Designing a minibinder against a DUF4252 domain-containing protein

The target is a DUF4252 domain-containing protein from unclassified Prevotellaceae.

Target sequence: MKRLVILLAFTACQLFAMAQKELHIGPLFEGKIVPHDQMVETRVRGRSLSKYGLTYFHSLRFEPSGKEEKTLKKLLKEDMAERASQEYKCYIDDEKDLYQVFMQLPAVNGKNRMLCYKQHYDRVLVIYMEGPGASFNTLEKMSNK

Starting binder: SEVRSSSSSLFELFFDLIEEFAERAEREVRRAARNGNADVEDAEFTVNLGDDEVTVRLRRNRR

Backbone model:
């Protein structure tokens, strides 16, 4: 039983490690852009995620300095520029001071993966997620209900 | 009955749901930590909330 639990945890870490290497913004999750002690980091796994079509999510919540913010948006733009247009969506609402980026990552073993970045005023939320519902098609269906 | 306010932003509803879940998870971990019901390792707290395993690293300082 210990071996099975270790294997499951290792698999999730490997998929997340792949996402970090695929993205210019990946070092954020290592505390290399915003220090870890400035962020609330949340990792969730379990059955309650199934109503969102997810099996795992990993979020970072923080308030970046002006320099950190400029770095993050530069890295996000680089990540978007390396992707086909249907693999990301960027929403900007200057009136609400709202900036959102969603990136679809390649699926691994049938498991969809996404990275989401949301900034509202000085508050930033970054979410990496895995699961059948981590796709634009599923998110669109959820918004239509 | 719930009335959806807008379909103009697909992802606002999704972000609201995920943010609410993350904030709820953070609150439950803080409560469990105060009650001594959470595993602690280097400022990280791990709890089981029903069928969910939740790990939170709390913000230590605000700038």
């Amino acid at each position: 039983m210990k071996r099975l639990v270790i294997l499951l945890a290792f698999t999730a870490c490997q998929l997340f490690a792949m996402a970090q290497k695929e993205l210019h913004i990946g070092p954020l999750f290592e505390g290399k852009i915003v220090p870890h002690d400035q962020m609330v980091e949340t990792r969730v796994r379990g059955r309650s995620l199934s109503k969102y079509g997810l099996t795992y999510f990993h979020s970072l919540r923080f308030e970046p300095s002006g320099k950190e913010e400029k770095t993050l948006k530069k890295l996000l733009k680089e990540d978007m520029a390396e992707r086909a247009s249907q693999e990301y969506k960027c929403y900007i609402d200057d009136e609400k001071d709202l900036y959102q980026v969603f990136m679809q990552l390649p699926a691994v073993n049938g498991k969809n993966r996404m990275l989401c970045y949301k900034q509202h005023y000085d508050r930033v939320l970054v979410i990496y997620m895995e699961g059948p519902g981590a796709s634009f098609n599923t998110l669109e269906k959820m918004s239509n209900k | 009955s719930e009335v959806r306010s807008s379909s103009s932003s697909l992802f606002e509803l999704f972000f609201d749901l995920i943010e609410e879940f993350a904030e709820r998870a953070e609150r439950e971990v803080r409560r469990a930590a105060r009650n001594g019901n959470a595993d602690v390792e280097d400022a990280e707290f791990t709890v089981n909330l029903g069928d969910d395993e939740v790990t939170v690293r709390l913000r230590r300082n605000r700038r």

All structures and binding changes here are computed predictions, not observations.

Trial 1. Q: Do the binder substitutions F11L and R59P make binding tighter or looser? A: Tighter, in the prediction, and both are kept. The binder shifts, and its smaller helix residue L11 gives up target Y91 while staying against K89, F102, F136 and L139. Loop residue P59 extends its packing from target Q38 to M39 and V40. Proline may steady this loop, but either change could be responsible.

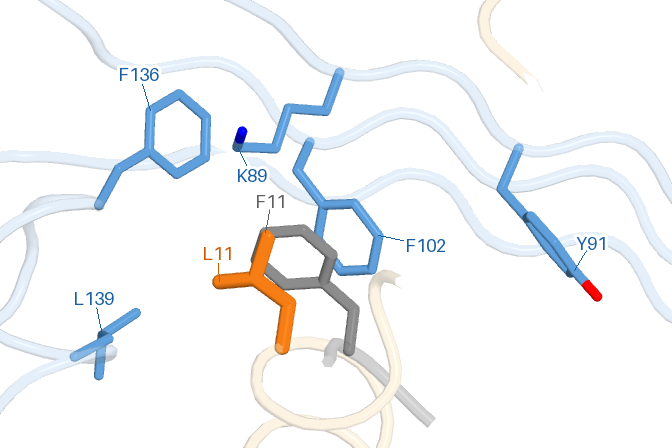
F11L near target K89, Y91, F102, F136 and L139, with the old side chain gray, the new one orange and target residues blue. The close-ups each come from a single predicted structure, whose polar contacts are dashed; the text goes by what most predictions agree on, which may be fewer bonds.

Trial 2. Q: How would you describe the impact of V3I and I18L? A: Negative, most likely. Near the binder's N terminus, I3 gains packing against target C90 and Y91. In the helix, L18 keeps target F57 and I127 and adds M129. These gains do not explain the setback.

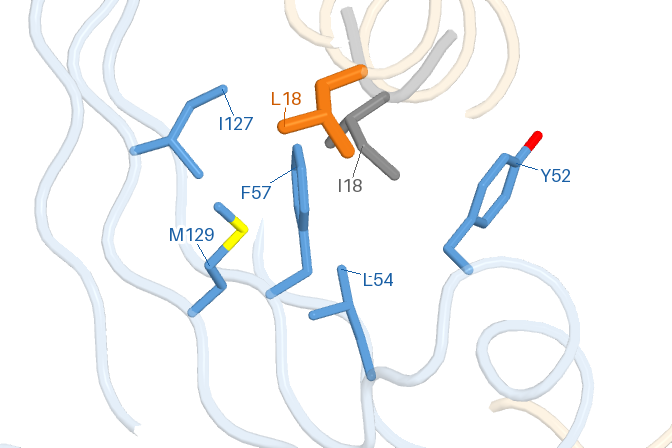
I18L near target F57, I127 and M129.

Trial 3. Q: With E26A and R57F, would the binder hold on more firmly? A: No, far less firmly, the model predicts, and no reliable pose emerges. Helix residue E26 had packed on target V40 and formed a salt bridge with target R61, while strand residue R57 made a backbone hydrogen bond with target E41. Both charges go at once, so neither can be singled out.

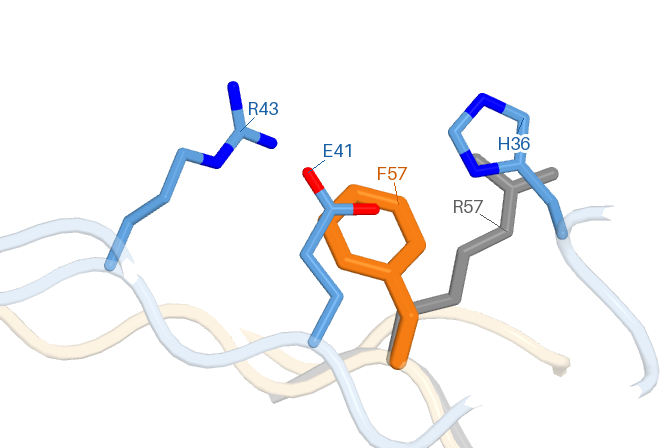
R57F near target H36, E41 and R43.

Trial 4. Q: Would F14V, L17M and E26Q make the binder better? A: Probably, yes, and all three carry forward. As the pose shifts, V14 leaves target Y52, L54 and M129 to lie against F136, L139 and E140. M17 keeps target Y52 and adds L139, M142 and S143, so a smaller side chain beside a longer, flexible one may suit this target helix. Q26 trades the salt bridge with target R61 for a hydrogen bond to T42.

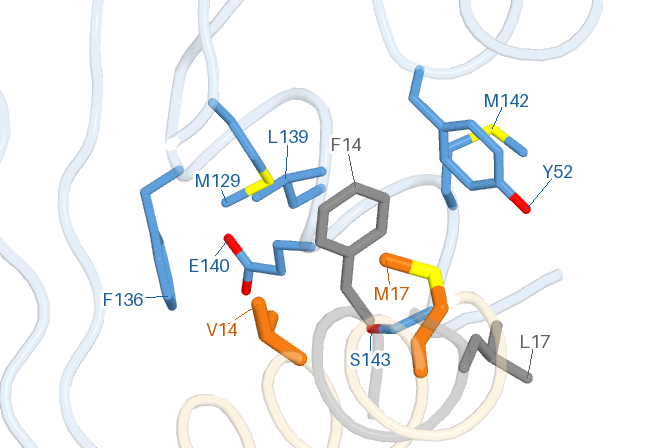
F14V and L17M near target Y52, F136, L139 and M142.

Trial 5. Q: Do S1Q, S7G and E12S bind more tightly or loosely than the best design so far? A: Neither; predicted binding is about the same, and they are set aside. Terminal Q1 only grazes the target, and helix position 7 still makes no lasting contact. S12 exchanges packing on target Y91 and L98 and a salt bridge with K96 for a hydrogen bond to Q100.

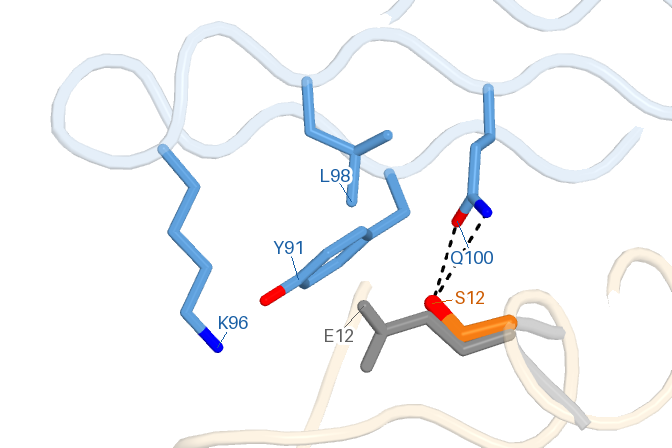
E12S near target Y91, K96, L98 and Q100.

Trial 6. Q: What is the impact of A25G, D39N and E44A? A: Strongly negative, most likely. On the binder's second strand, A44 loses the salt bridge to target R43, though it also avoids the like charge of E41. Position 39 stays clear of the target. A25 only brushed the target, but glycine there may loosen the helix.

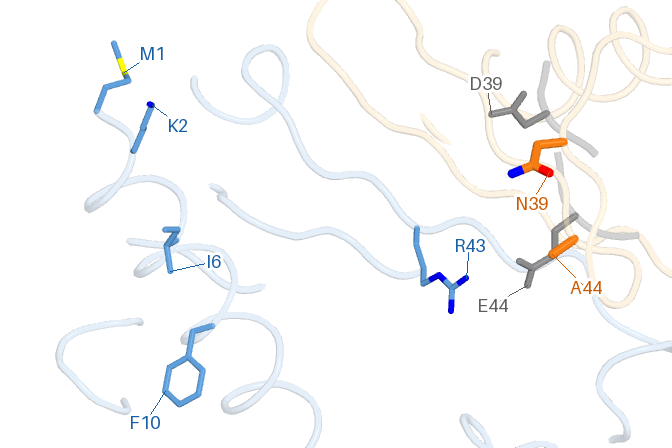
E44A and D39N, shown with target residues including R43.

Trial 7. Q: Would M17I, E19R and E53F give a firmer hold? A: No, a far weaker one is predicted. The pose shifts, and I17 contacts target Y52 and F57 but loses L139, M142 and S143. R19 loses the salt bridge to target K118, which may now repel it, and the packing on L125. On the third strand, F53 keeps the backbone bond to target R45.

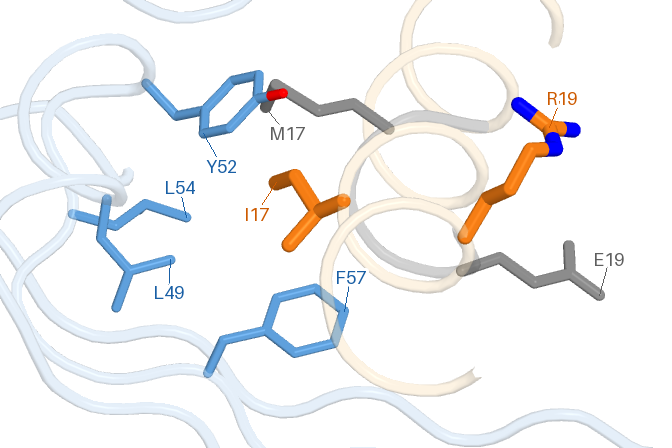
M17I and E19R near target L49, Y52, L54 and F57, with the old binder laid onto the new pose.

Trial 8. Q: Would E23L and D52N improve the binder? A: Probably not; it looks worse. Helix residue L23 cannot keep the salt bridge with target R61. Strand residue N52 still hydrogen-bonds to target S48, but loses the bonds to the backbone of R47 and S48. Aspartate may better suit those backbone groups at the start of a target helix.

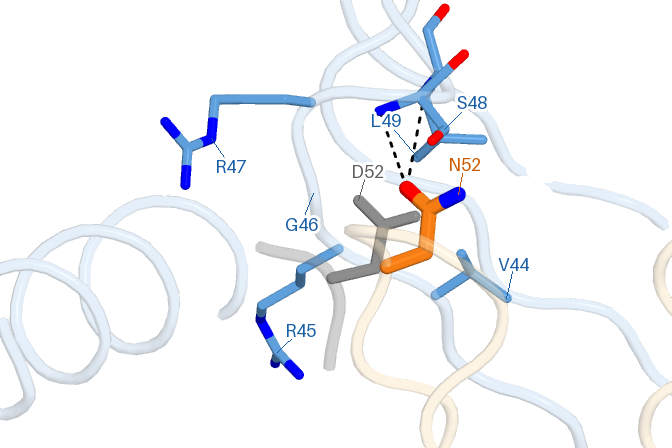
D52N near target G46, R47 and S48.

Trial 9. Q: Is binding tighter or looser with E44Y and R63Q? A: Looser, by prediction. Y44 packs against and hydrogen-bonds to target E41, but gives up the salt bridge with R43. Terminal Q63 loses its contacts with target Q38 and E68. Both tested replacements of E44 accompany setbacks, suggesting that its charge helps, though neither comes alone.

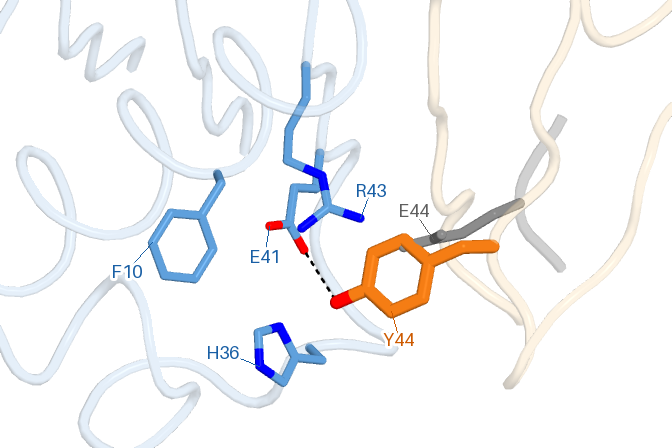
E44Y near target H36, E41 and R43.

Trial 10. Q: How would you describe the effect of E12S and V56L? A: Positive, most likely, and both join the best design so far. S12 again swaps its contacts with target Y91, K96 and L98 for the bond to Q100. Strand residue L56 only skims target V40, E41 and T42, while binder Q26 gains packing on T42. E12S brought no net gain in trial 5, which hints at L56, although the accompanying substitutions differ.

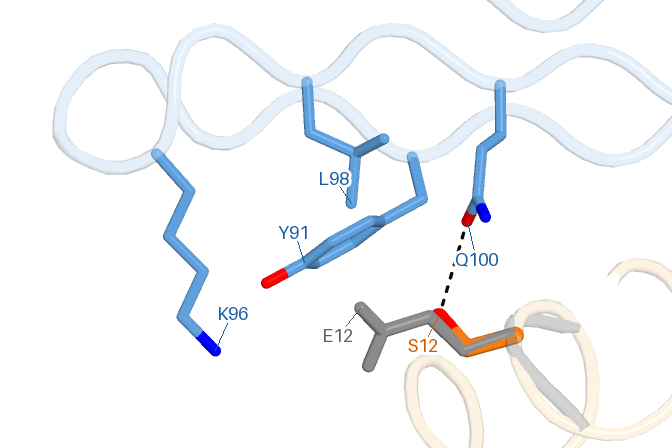
E12S near target Y91, K96, L98 and Q100.

Trial 11. Q: With S1Q and T55I, would the binder grip more firmly? A: No, much less firmly in the model. Q1 gains a backbone bond to target C90, and strand residue I55 keeps threonine's backbone bond and packing with target R43. The pose shifts, however, and binder L11 loses target K89 and F136.

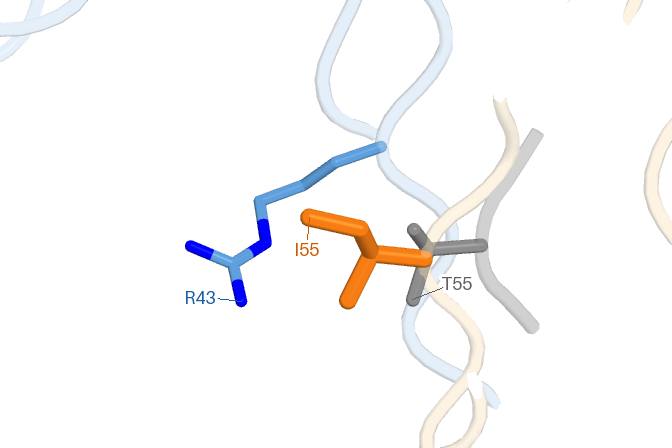
T55I beside target R43.

Trial 12. Q: Would V3I, S5E and R60P make a better binder? A: Probably not; it looks far worse. Positions 3 and 5 have no stable target contact before or after. Loop residue P60 still packs on target D37 but loses both the salt bridge and the backbone bond to it. Proline has neither a charge nor a backbone NH, which may explain the loss.

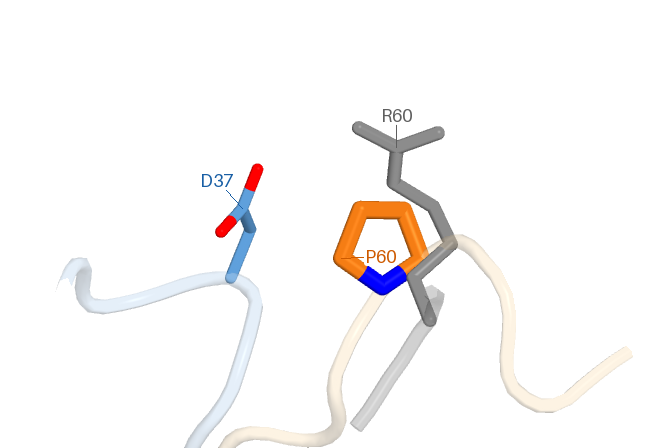
R60P beside target D37.

Trial 13. Q: On the current best design, do V3I and I18L tighten or loosen binding? A: They are predicted to loosen it, as in trial 2. I3 stays off the target this time. L18 keeps target I127 and M129 but exchanges C116 for F57, and binder V14 loses target F136. Isoleucine's shape may fit position 18 better, though I18L is never separated from V3I.

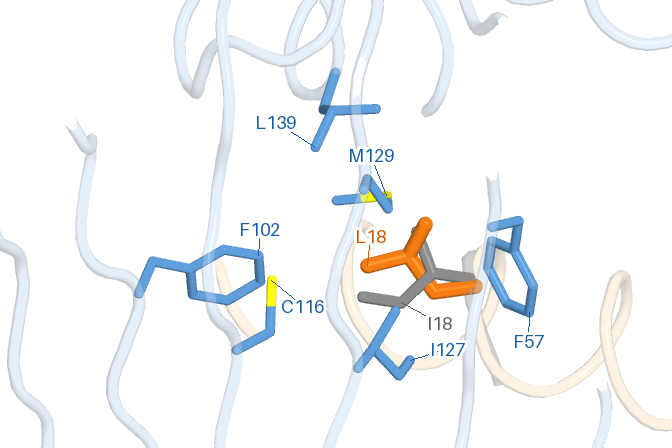
I18L near target F57, C116, I127 and M129.

Trial 14. Q: What impact do L13R and T55I have? A: A strongly negative one, most likely. Helix residue L13 only grazed target S143 and N144, and arginine makes no lasting contact. I55 again preserves the contacts with target R43, while binder L11 loses target Q100 and F136.

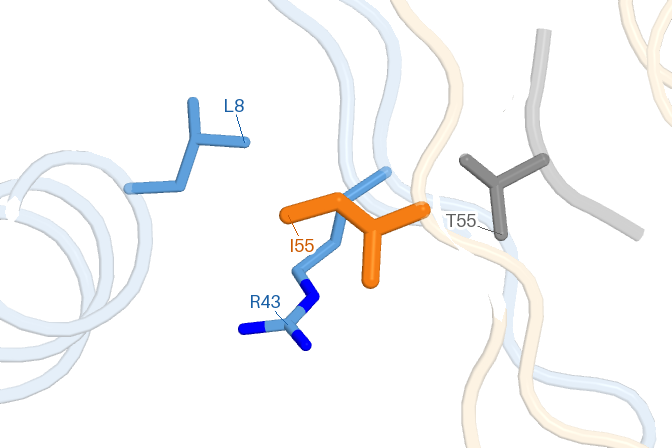
T55I with target L8 and R43.

Trial 15. Q: Would E2I and T55I hold the target more firmly? A: No, less firmly, according to the model. Position 2 remains off the target, and I55 still pairs with target R43. The pose shifts, with binder L10 losing target E140 and binder L11 losing K89 and F136.

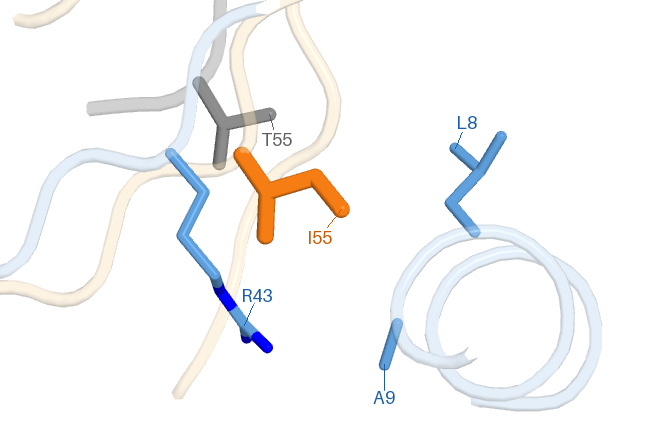
T55I with target L8, A9 and R43.

Trial 16. Q: Would V3I and T55I improve the binder? A: Probably not; it looks much worse. In a shifted pose, I3 gains a backbone bond to target C90 and packs on Y91, but binder S12 loses its bond to target Q100. Every design with T55I fares worse whatever accompanies it, which implicates the substitution. Its unchanged contacts with target R43 do not reveal why.

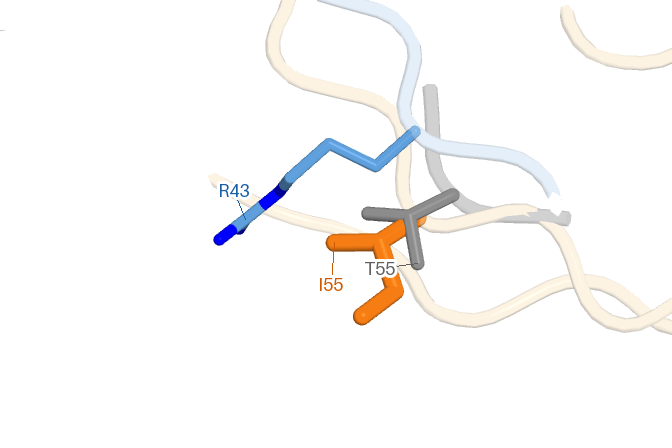
T55I beside target R43.

Trial 17. Q: Do L10P and D51G make binding tighter or looser? A: Far looser, in the prediction. P10 loses packing on target E140, and proline may distort the binder's helix. Loop residue G51 has no side chain to keep aspartate's packing and salt bridge with target R47. Either loss could matter.

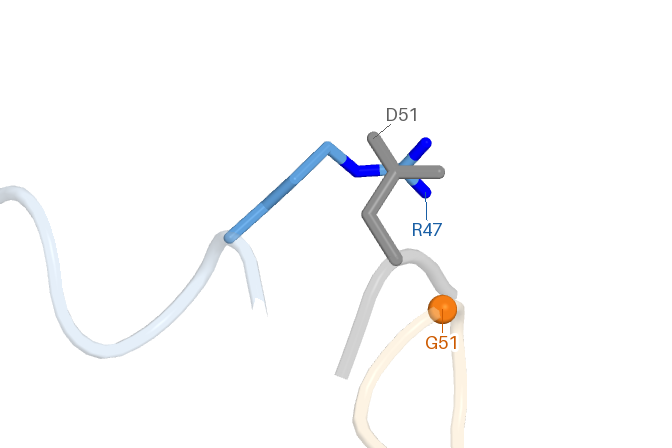
D51G beside target R47.

Trial 18. Q: How would you describe the impact of M17S and E53P? A: Strongly negative, most likely. S17 replaces methionine's packing on target Y52, L139, M142 and S143 with a backbone hydrogen bond to Y52. P53 keeps the backbone bond to target R45 but may strain its strand. As in trial 7, methionine's reach seems valuable, though both trials also alter position 53.

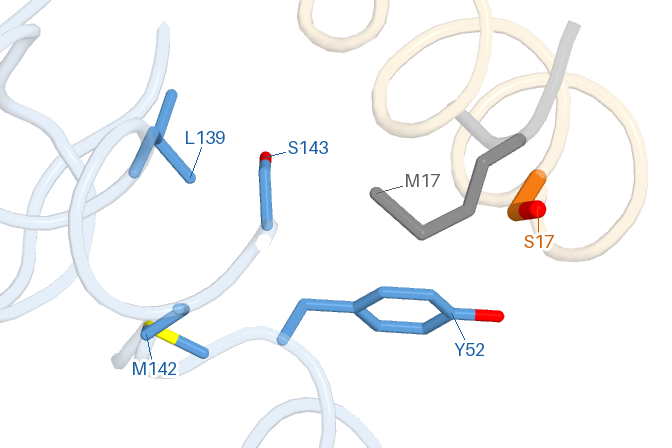
M17S near target Y52, L139, M142 and S143.

The best design overall comes from trial 10 and carries F11L, E12S, F14V, L17M, E26Q, V56L and R59P. It is predicted to bind far better than the starting binder, with a confidently modelled interface.

Final binder: SEVRSSSSSLLSLVFDMIEEFAERAQREVRRAARNGNADVEDAEFTVNLGDDEVTLRLPRNRR

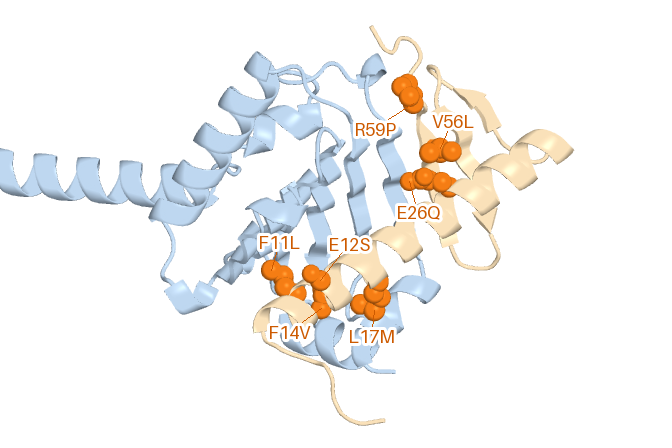
The final complex, with the target pale blue, the binder pale orange and side chains that differ from the start as orange spheres.

What does this target want? The predictions favor a helix with a hydrophobic face, though bulkier is not always better. Binder L11 and V14 meet target F136, the long M17 spans target Y52 to M142, and F15, I18 and F21 cover the target's sheet. Polar side chains line the edges: binder S12 bonds to target Q100, E19 to K118 and Q26 to T42.

The predictions also favor a strand that pairs through binder positions 53, 55 and 57 with target R45, R43 and E41, keeping threonine at 55. Around it, acidic E44, D51 and D52 meet target R43, R47 and S48, basic R57 and R60 meet target E41 and D37, and P59 rests on target Q38 to V40.

With substitutions always tested in groups, individual blame is uncertain. Still, the predictions argue against T55I, V3I with I18L, shortening M17, removing those charges, and proline at 10, 53 or 60. Extra contacts at the binder's N terminus bring no predicted gain.